Interviewer: What is the target, and where is its binding site?

Designer: It is a DUF7793 domain-containing protein from Cytophagales. The binder, a nanobody, is modelled against a patch of helices and neighbouring loops. Every structure and outcome here is a computed prediction, with nothing measured in a lab.

Interviewer: The target sequence is: MKFRENEYTTMFVENGILHFYYKEVDVIDLNVAKICVSERLEFSENNEYPCLVDSAKTHNITKEARDYFAKEGNELITANAILVRSSVFKMIVNFFIQINKPAKPTKMFTNKDQALLWLEQFKN

The starting nanobody is: QVQLQESGGGLVQAGGSLRLSCAASGSISSIKLMTWYRQAPGKQREWVATMFSDGWTDYASSVEGRFTLSRDNAKNTVYLQMNSLKPEDTAVYYCNLMQEDGDYWGQGTQVTVSS

A model of the two together, with the target as the first chain:
Amino acid sequence: MKFRENEYTTMFVENGILHFYYKEVDVIDLNVAKICVSERLEFSENNEYPCLVDSAKTHNITKEARDYFAKEGNELITANAILVRSSVFKMIVNFFIQINKPAKPTKMFTNKDQALLWLEQFKN
Amino acid sequence: QVQLQESGGGLVQAGGSLRLSCAASGSISSIKLMTWYRQAPGKQREWVATMFSDGWTDYASSVEGRFTLSRDNAKNTVYLQMNSLKPEDTAVYYCNLMQEDGDYWGQGTQVTVSS
Repeated sequence: MKFRENEYTTMFVENGILHFYYKEVDVIDLNVAKICVSERLEFSENNEYPCLVDSAKTHNITKEARDYFAKEGNELITANAILVRSSVFKMIVNFFIQINKPAKPTKMFTNKDQALLWLEQFKN
Repeated sequence: QVQLQESGGGLVQAGGSLRLSCAASGSISSIKLMTWYRQAPGKQREWVATMFSDGWTDYASSVEGRFTLSRDNAKNTVYLQMNSLKPEDTAVYYCNLMQEDGDYWGQGTQVTVSS
């Protein structure tokens, strides 16, 4: 399985879905967001993927990072399913969807299998 | 458009209590998160507690049961009640407000807990 890891994230493609997992990143600021998106774009090798996102440790995403994720951060993404396994992260994701309004279909899930099922419709 | 002012820090003996305040002024959104962070000398900034606009709260495991968030909507102020303080709680405490028009930080208030 092709795999990439950096200081902030682990990512891989499985069954045509890009899995994008944040490590222990408490605050995602613009610098972190740019690094992570750049690494994902390089890893994607010009292929579009529906994306499964998970972050167990994040307690803040700065405005600049949220704006970046909502616009530039959607390049080569067909949809985002965001796993929310903590109450703080759920509230941040809810804020992100309602206020920053990501450019691609974006939905939060508490169950990984349901998220993967939803992403199936966005495969190429 | 929003200014945050932390207050209530100081020097206290272990086992003691302090109440921090974060007063927000300016254009306050109805959808917002208020978060306390702390930073001890030589350490990375650490999440402490978060309150969402509907009153929901969550706490870092290191402070749960000892720290309590509350708010006064009339004053646009969030409070962090810190009980059973320990030397390891010594830090500069920062208030963060995430809302529709932007993210805001206070300048911090020092809390020092002596043995």

Numbering runs sequentially along each chain. Do the binder swaps F to L at position 52 and D to S at position 103 weaken or strengthen its grip?

Designer: They weaken the predicted grip. F52 in CDR2 rests on target M91. D103 in CDR3 lies against target T62 and K63, hydrogen-bonds to the K63 backbone and forms a salt bridge with R66. The new design cannot be placed reliably, and neither swap can be blamed alone.

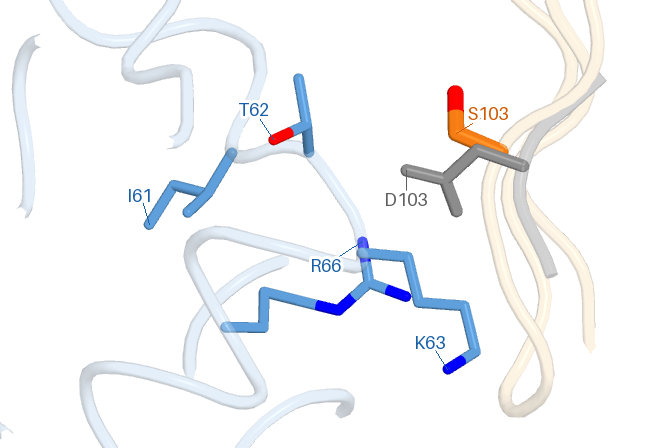
D to S at position 103, overlaid on the earlier pose near target I61, T62, K63 and R66, with the old side chain gray, the new orange and target residues blue. Each close-up shows one of several predicted models, with close polar atoms joined by dashes; some don't hold up in repeat predictions, and the text doesn't count them.

Interviewer: Would F to Y at position 52 with D to V at position 103 disrupt binding?

Designer: Yes, predicted binding suffers, and no clear pose emerges. Tyrosine keeps a ring for target M91, but valine has no charge to offer target R66, which may matter.

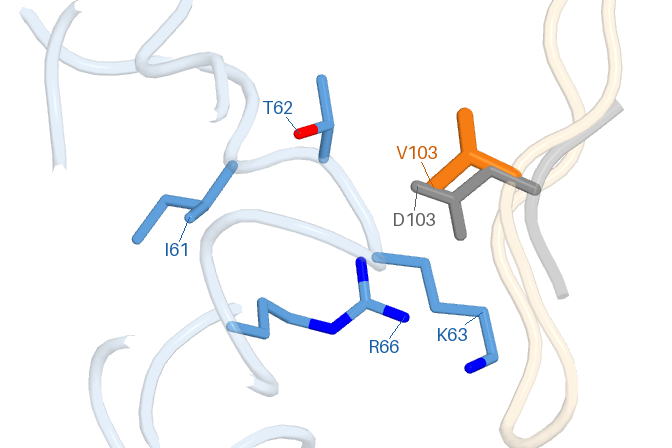
D to V at position 103, overlaid on the earlier pose near target I61, T62, K63 and R66.

Interviewer: Is M to L at position 98 with G to T at position 102 predicted to strengthen or weaken binding?

Designer: To weaken it. In CDR3, M98 lies against target R66 and F95, while G102 grazes target K63. Branched replacements may fit less easily, but their placement is uncertain.

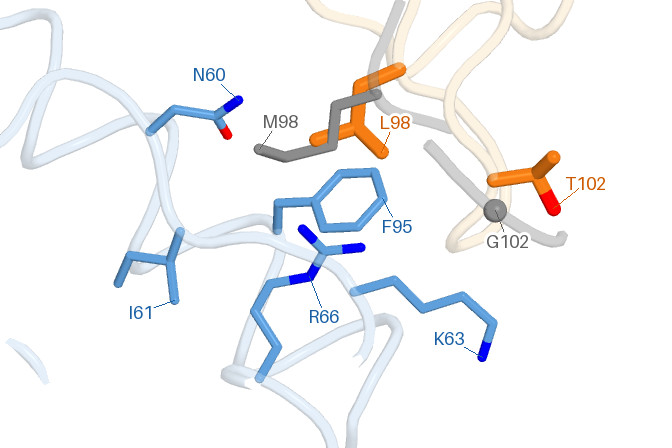
M to L at position 98 and G to T at position 102, with target N60, I61, K63, R66 and F95.

Interviewer: True or false: E to R at position 100 makes a weaker binder.

Designer: True, as modelled. E100 in CDR3 leans on target I99, and the arginine design has no dependable pose. That contact does not explain the loss.

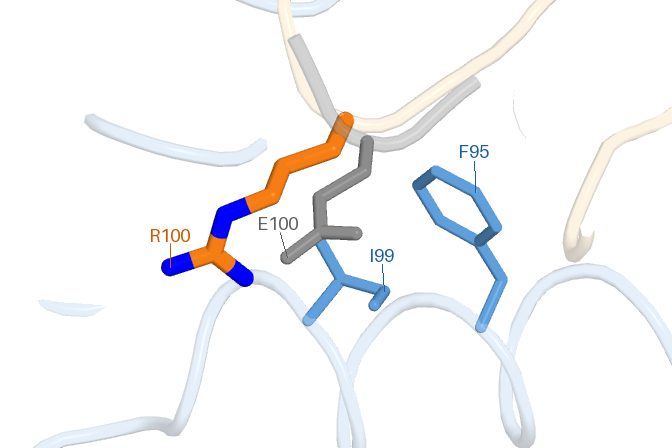
E to R at position 100, with target F95 and I99.

Interviewer: Is G to W at position 102 likely to harm binding?

Designer: Yes, harm is predicted, so the starting sequence remains the working design. Glycine only brushes target K63, and tryptophan leaves the pose unresolved. The loop may need glycine's small size or flexibility.

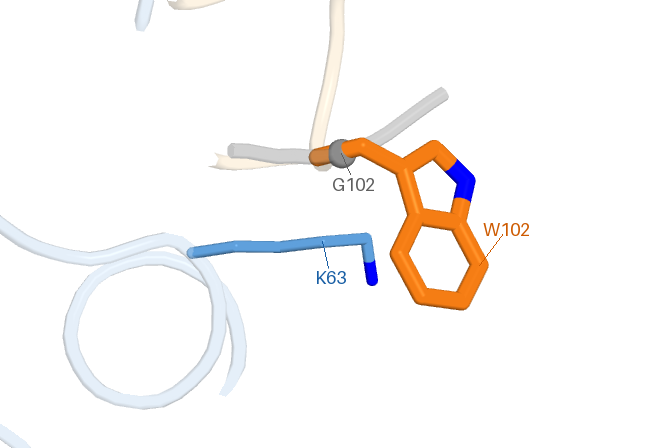
G to W at position 102, overlaid on the earlier pose near target K63.

Interviewer: Do D to L at position 58 and D to N at position 103 loosen or tighten the grip?

Designer: They loosen it in the prediction, leaving no trustworthy pose. D58 in CDR2 sits against target V88. Asparagine resembles D103 in shape but cannot form its salt bridge with target R66. Either swap could be responsible.

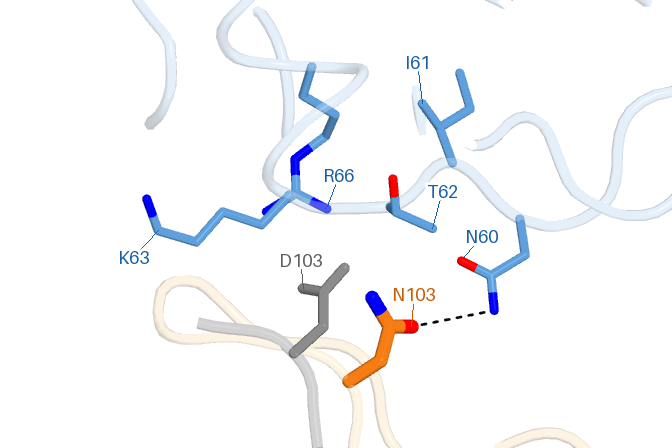
D to N at position 103, with target N60, I61, T62, K63 and R66.

Interviewer: Would L to I at position 33 with F to N at position 52 disrupt binding?

Designer: No, predicted binding improves greatly, and both swaps enter the working design. In CDR1, L33 only skims target M91, I92 and F95, whereas I33 packs against them. Isoleucine branches nearer the backbone, which may suit this hydrophobic helix face. N52 keeps the contact with target M91. Binder I31 also gains target I99, W56 gains target K90, and D58 gains target S87. The credit cannot be divided between the swaps.

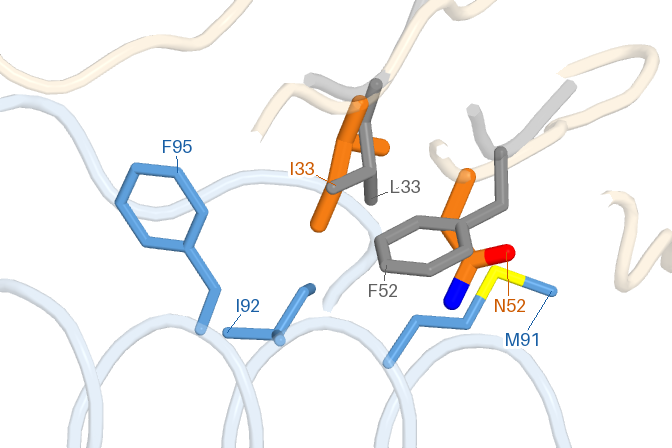
L to I at position 33 and F to N at position 52, with target M91, I92 and F95.

Interviewer: Is N to D at position 52 with D to R at position 103 predicted to strengthen or weaken binding?

Designer: To weaken it sharply. N52 touches target M91, and D103 pairs with target R66, though it also sits near the negative target E64. With both charges altered, the binder finds no convincing placement.

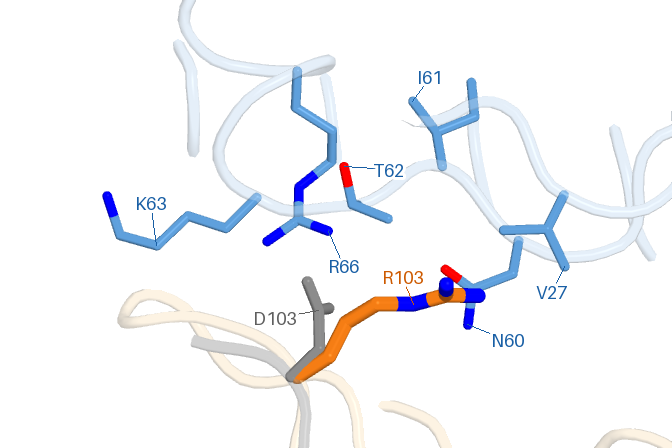
D to R at position 103 from the paired swaps, overlaid on the earlier pose near target V27, N60, I61, T62, K63 and R66.

Interviewer: True or false: D to R at position 103 alone makes a weaker binder.

Designer: True, far weaker by prediction, again without a reliable pose. Arginine might suit target E64, but it replaces the salt-bridge partner of target R66 with a like charge, which probably matters more.

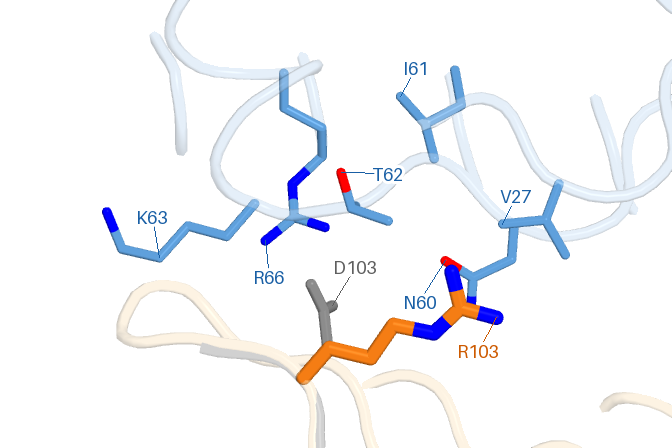
D to R at position 103 alone, overlaid on the earlier pose near target V27, N60, I61, T62, K63 and R66.

Interviewer: Is K to Y at position 32 likely to be harmful?

Designer: No, it is predicted to help, and it joins the working design. Both side chains merely graze target F95, so direct contact does not explain the gain. Elsewhere, binder T50 now meets target M91, and D103 is no longer close to target E64, suggesting a small resettling.

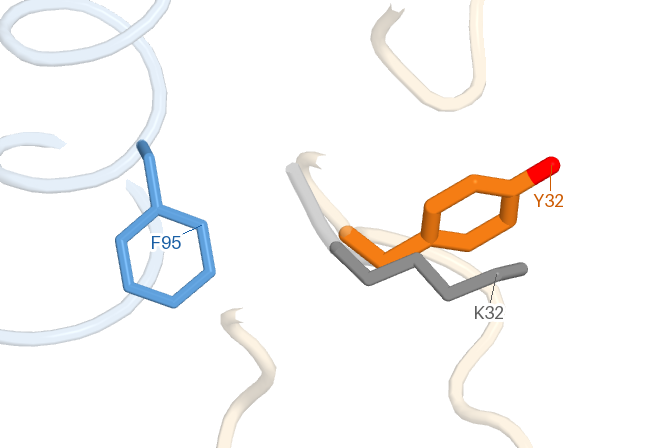
K to Y at position 32, with target F95.

Interviewer: Do M to I at position 51 and E to W at position 100 weaken or strengthen the grip?

Designer: Neither; the computed grip is essentially unchanged, and the swaps are not kept. Position 51 hardly reaches target M91 either way. Despite its bulk, W100 only brushes target K63, F95 and I99, where E100 rests against I99. Binder I31 loses a contact with target Q98.

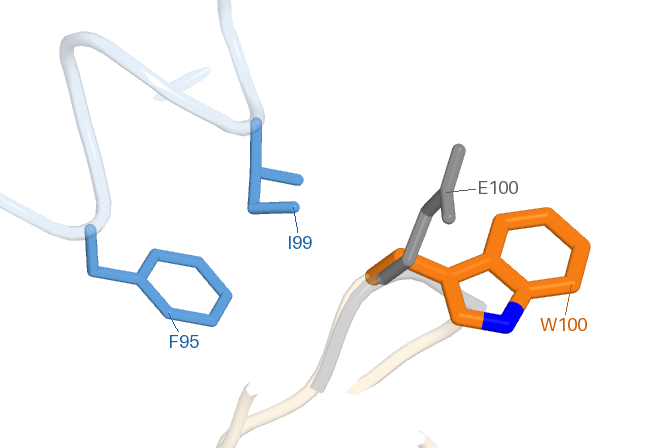
E to W at position 100, with target F95 and I99.

Interviewer: Would W to M at position 56 with E to R at position 100 disrupt binding?

Designer: No, they enhance predicted binding, and both are carried forward. M56 in CDR2 keeps target M91 but gives up K90, R100 retains the contact with target I99, and I31 loses target Q98. These contacts do not explain the gain. R100 alone hurts the starting design, so either its surroundings matter or M56 outweighs it.

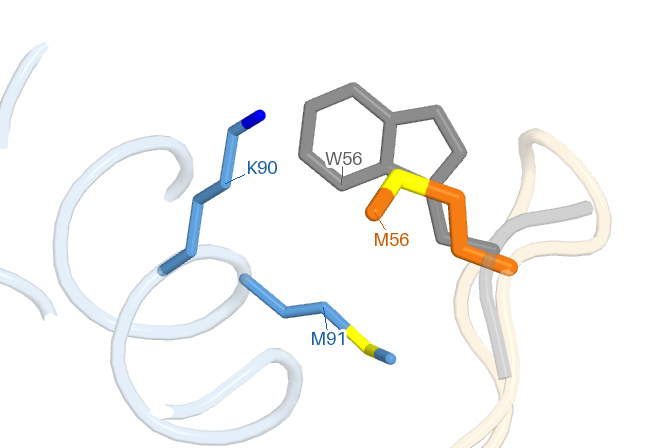
W to M at position 56, with target K90 and M91.

Interviewer: Is T to V at position 50 predicted to strengthen or weaken binding?

Designer: To weaken it greatly. Both residues sit against target V88 and M91, but binder D58 loses the hydrogen bonds it makes in the working design to the backbone of target S87 and V88. Threonine's hydroxyl, which valine replaces with a methyl, may support that arrangement. New contacts from I31 to target Q98 and T35 to target H59 apparently do not compensate.

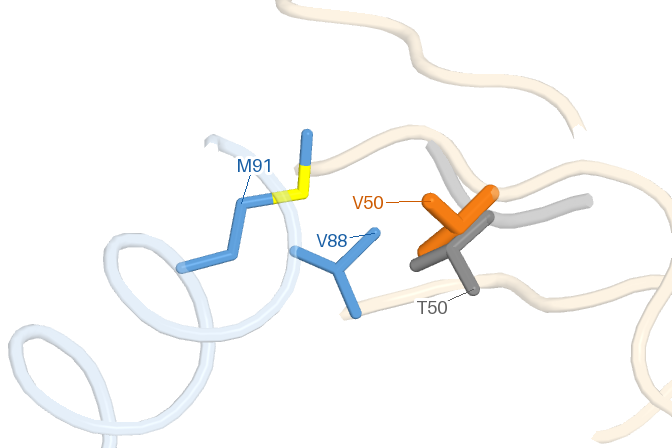
T to V at position 50, with target V88 and M91.

Interviewer: True or false: I to S at position 31 makes a weaker binder.

Designer: False; predicted binding barely shifts, and I31 stays. Serine trades packing against target F95 and I99 for a hydrogen bond to target Q98, seemingly an even exchange.

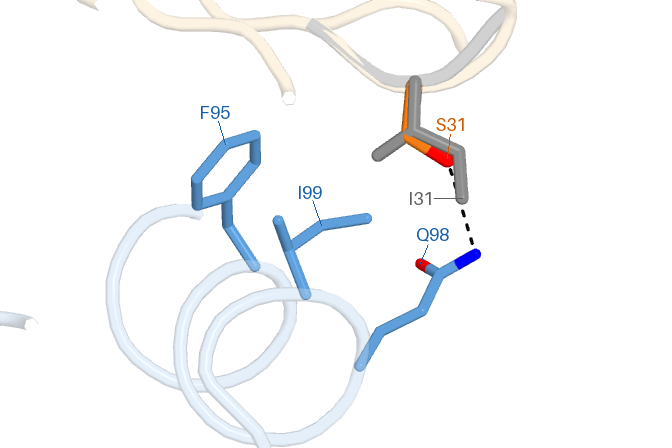
I to S at position 31, with target F95, Q98 and I99.

Interviewer: Is D to Y at position 58 with D to Q at position 103 likely to harm binding?

Designer: Yes, severe harm is predicted. D58 hydrogen-bonds to the target backbone at S87 and V88, while D103 holds the target's K63 backbone and R66. With larger, neutral replacements no credible pose appears, perhaps because both polar anchors are disturbed.

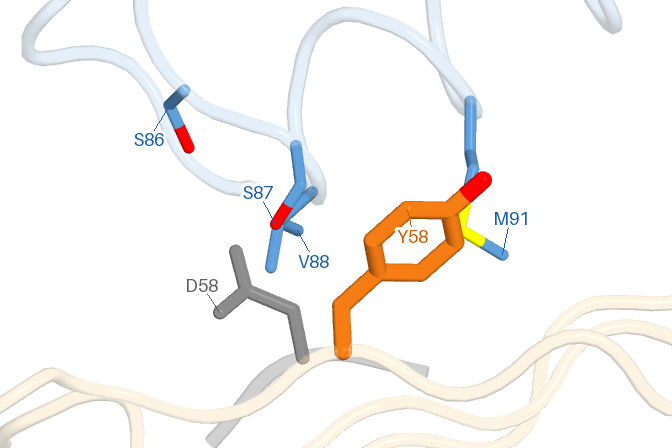
D to Y at position 58, with target S86, S87, V88 and M91.

Interviewer: Do D to E at position 58 and D to N at position 103 weaken or strengthen the grip?

Designer: They weaken the modelled grip and are dropped. E58 keeps the backbone bonds and adds a hydrogen bond to target S87. N103 hydrogen-bonds to target N60, R66 and the backbone of I61 and K63, but the salt bridge is gone. Binder N96 and the Q99 backbone also gain hydrogen bonds, to target N60 and R66 respectively. The lost charge at 103 or the extra length at 58 may outweigh these additions.

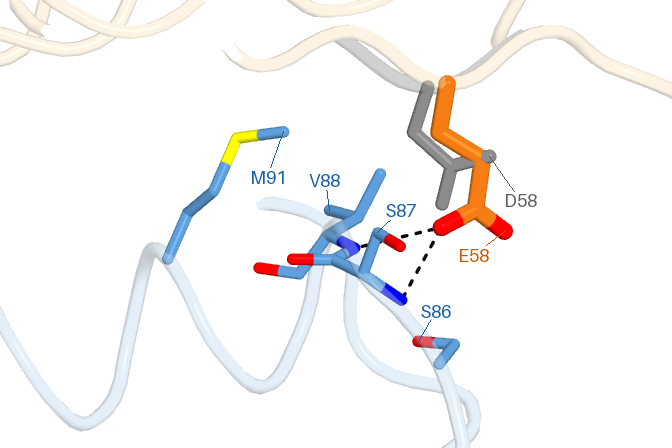
D to E at position 58, with target S86, S87, V88 and M91.

Interviewer: Which design is best overall?

Designer: The one carrying Y32, I33, N52, M56 and R100. It has a confidently modelled interface and is predicted to bind far better than the start. Its sequence is: QVQLQESGGGLVQAGGSLRLSCAASGSISSIYIMTWYRQAPGKQREWVATMNSDGMTDYASSVEGRFTLSRDNAKNTVYLQMNSLKPEDTAVYYCNLMQRDGDYWGQGTQVTVSS

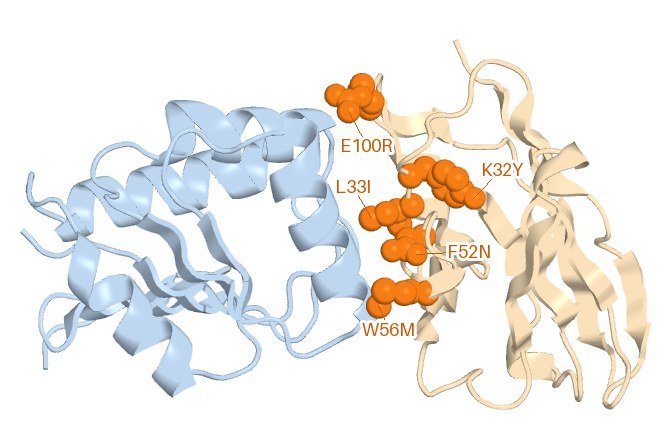
The final complex, with the target pale blue, the binder pale orange and side chains that differ from the start as orange spheres.

Interviewer: What does this target want from a binder?

Designer: The predictions favor hydrophobic packing flanked by polar anchors. Binder I33 covers target M91, I92 and F95, supported by M98 on target R66 and F95, framework W47 on target H59 and V88, and N52 and M56 on target M91. Aspartate is favored at 103, facing target R66 and the K63 backbone, and at 58, facing the target backbone at S87 and V88, although 58 is never changed alone. Threonine at 50 appears to support that anchor, and tyrosine is preferred to lysine at 32. Position 31 accepts isoleucine or serine, while the evidence at 100 is mixed.

The predictions argue against a positive charge at 103, probably neutral residues there too, valine at 50 and bulk at 102. They also show that extra contacts need not make a better design.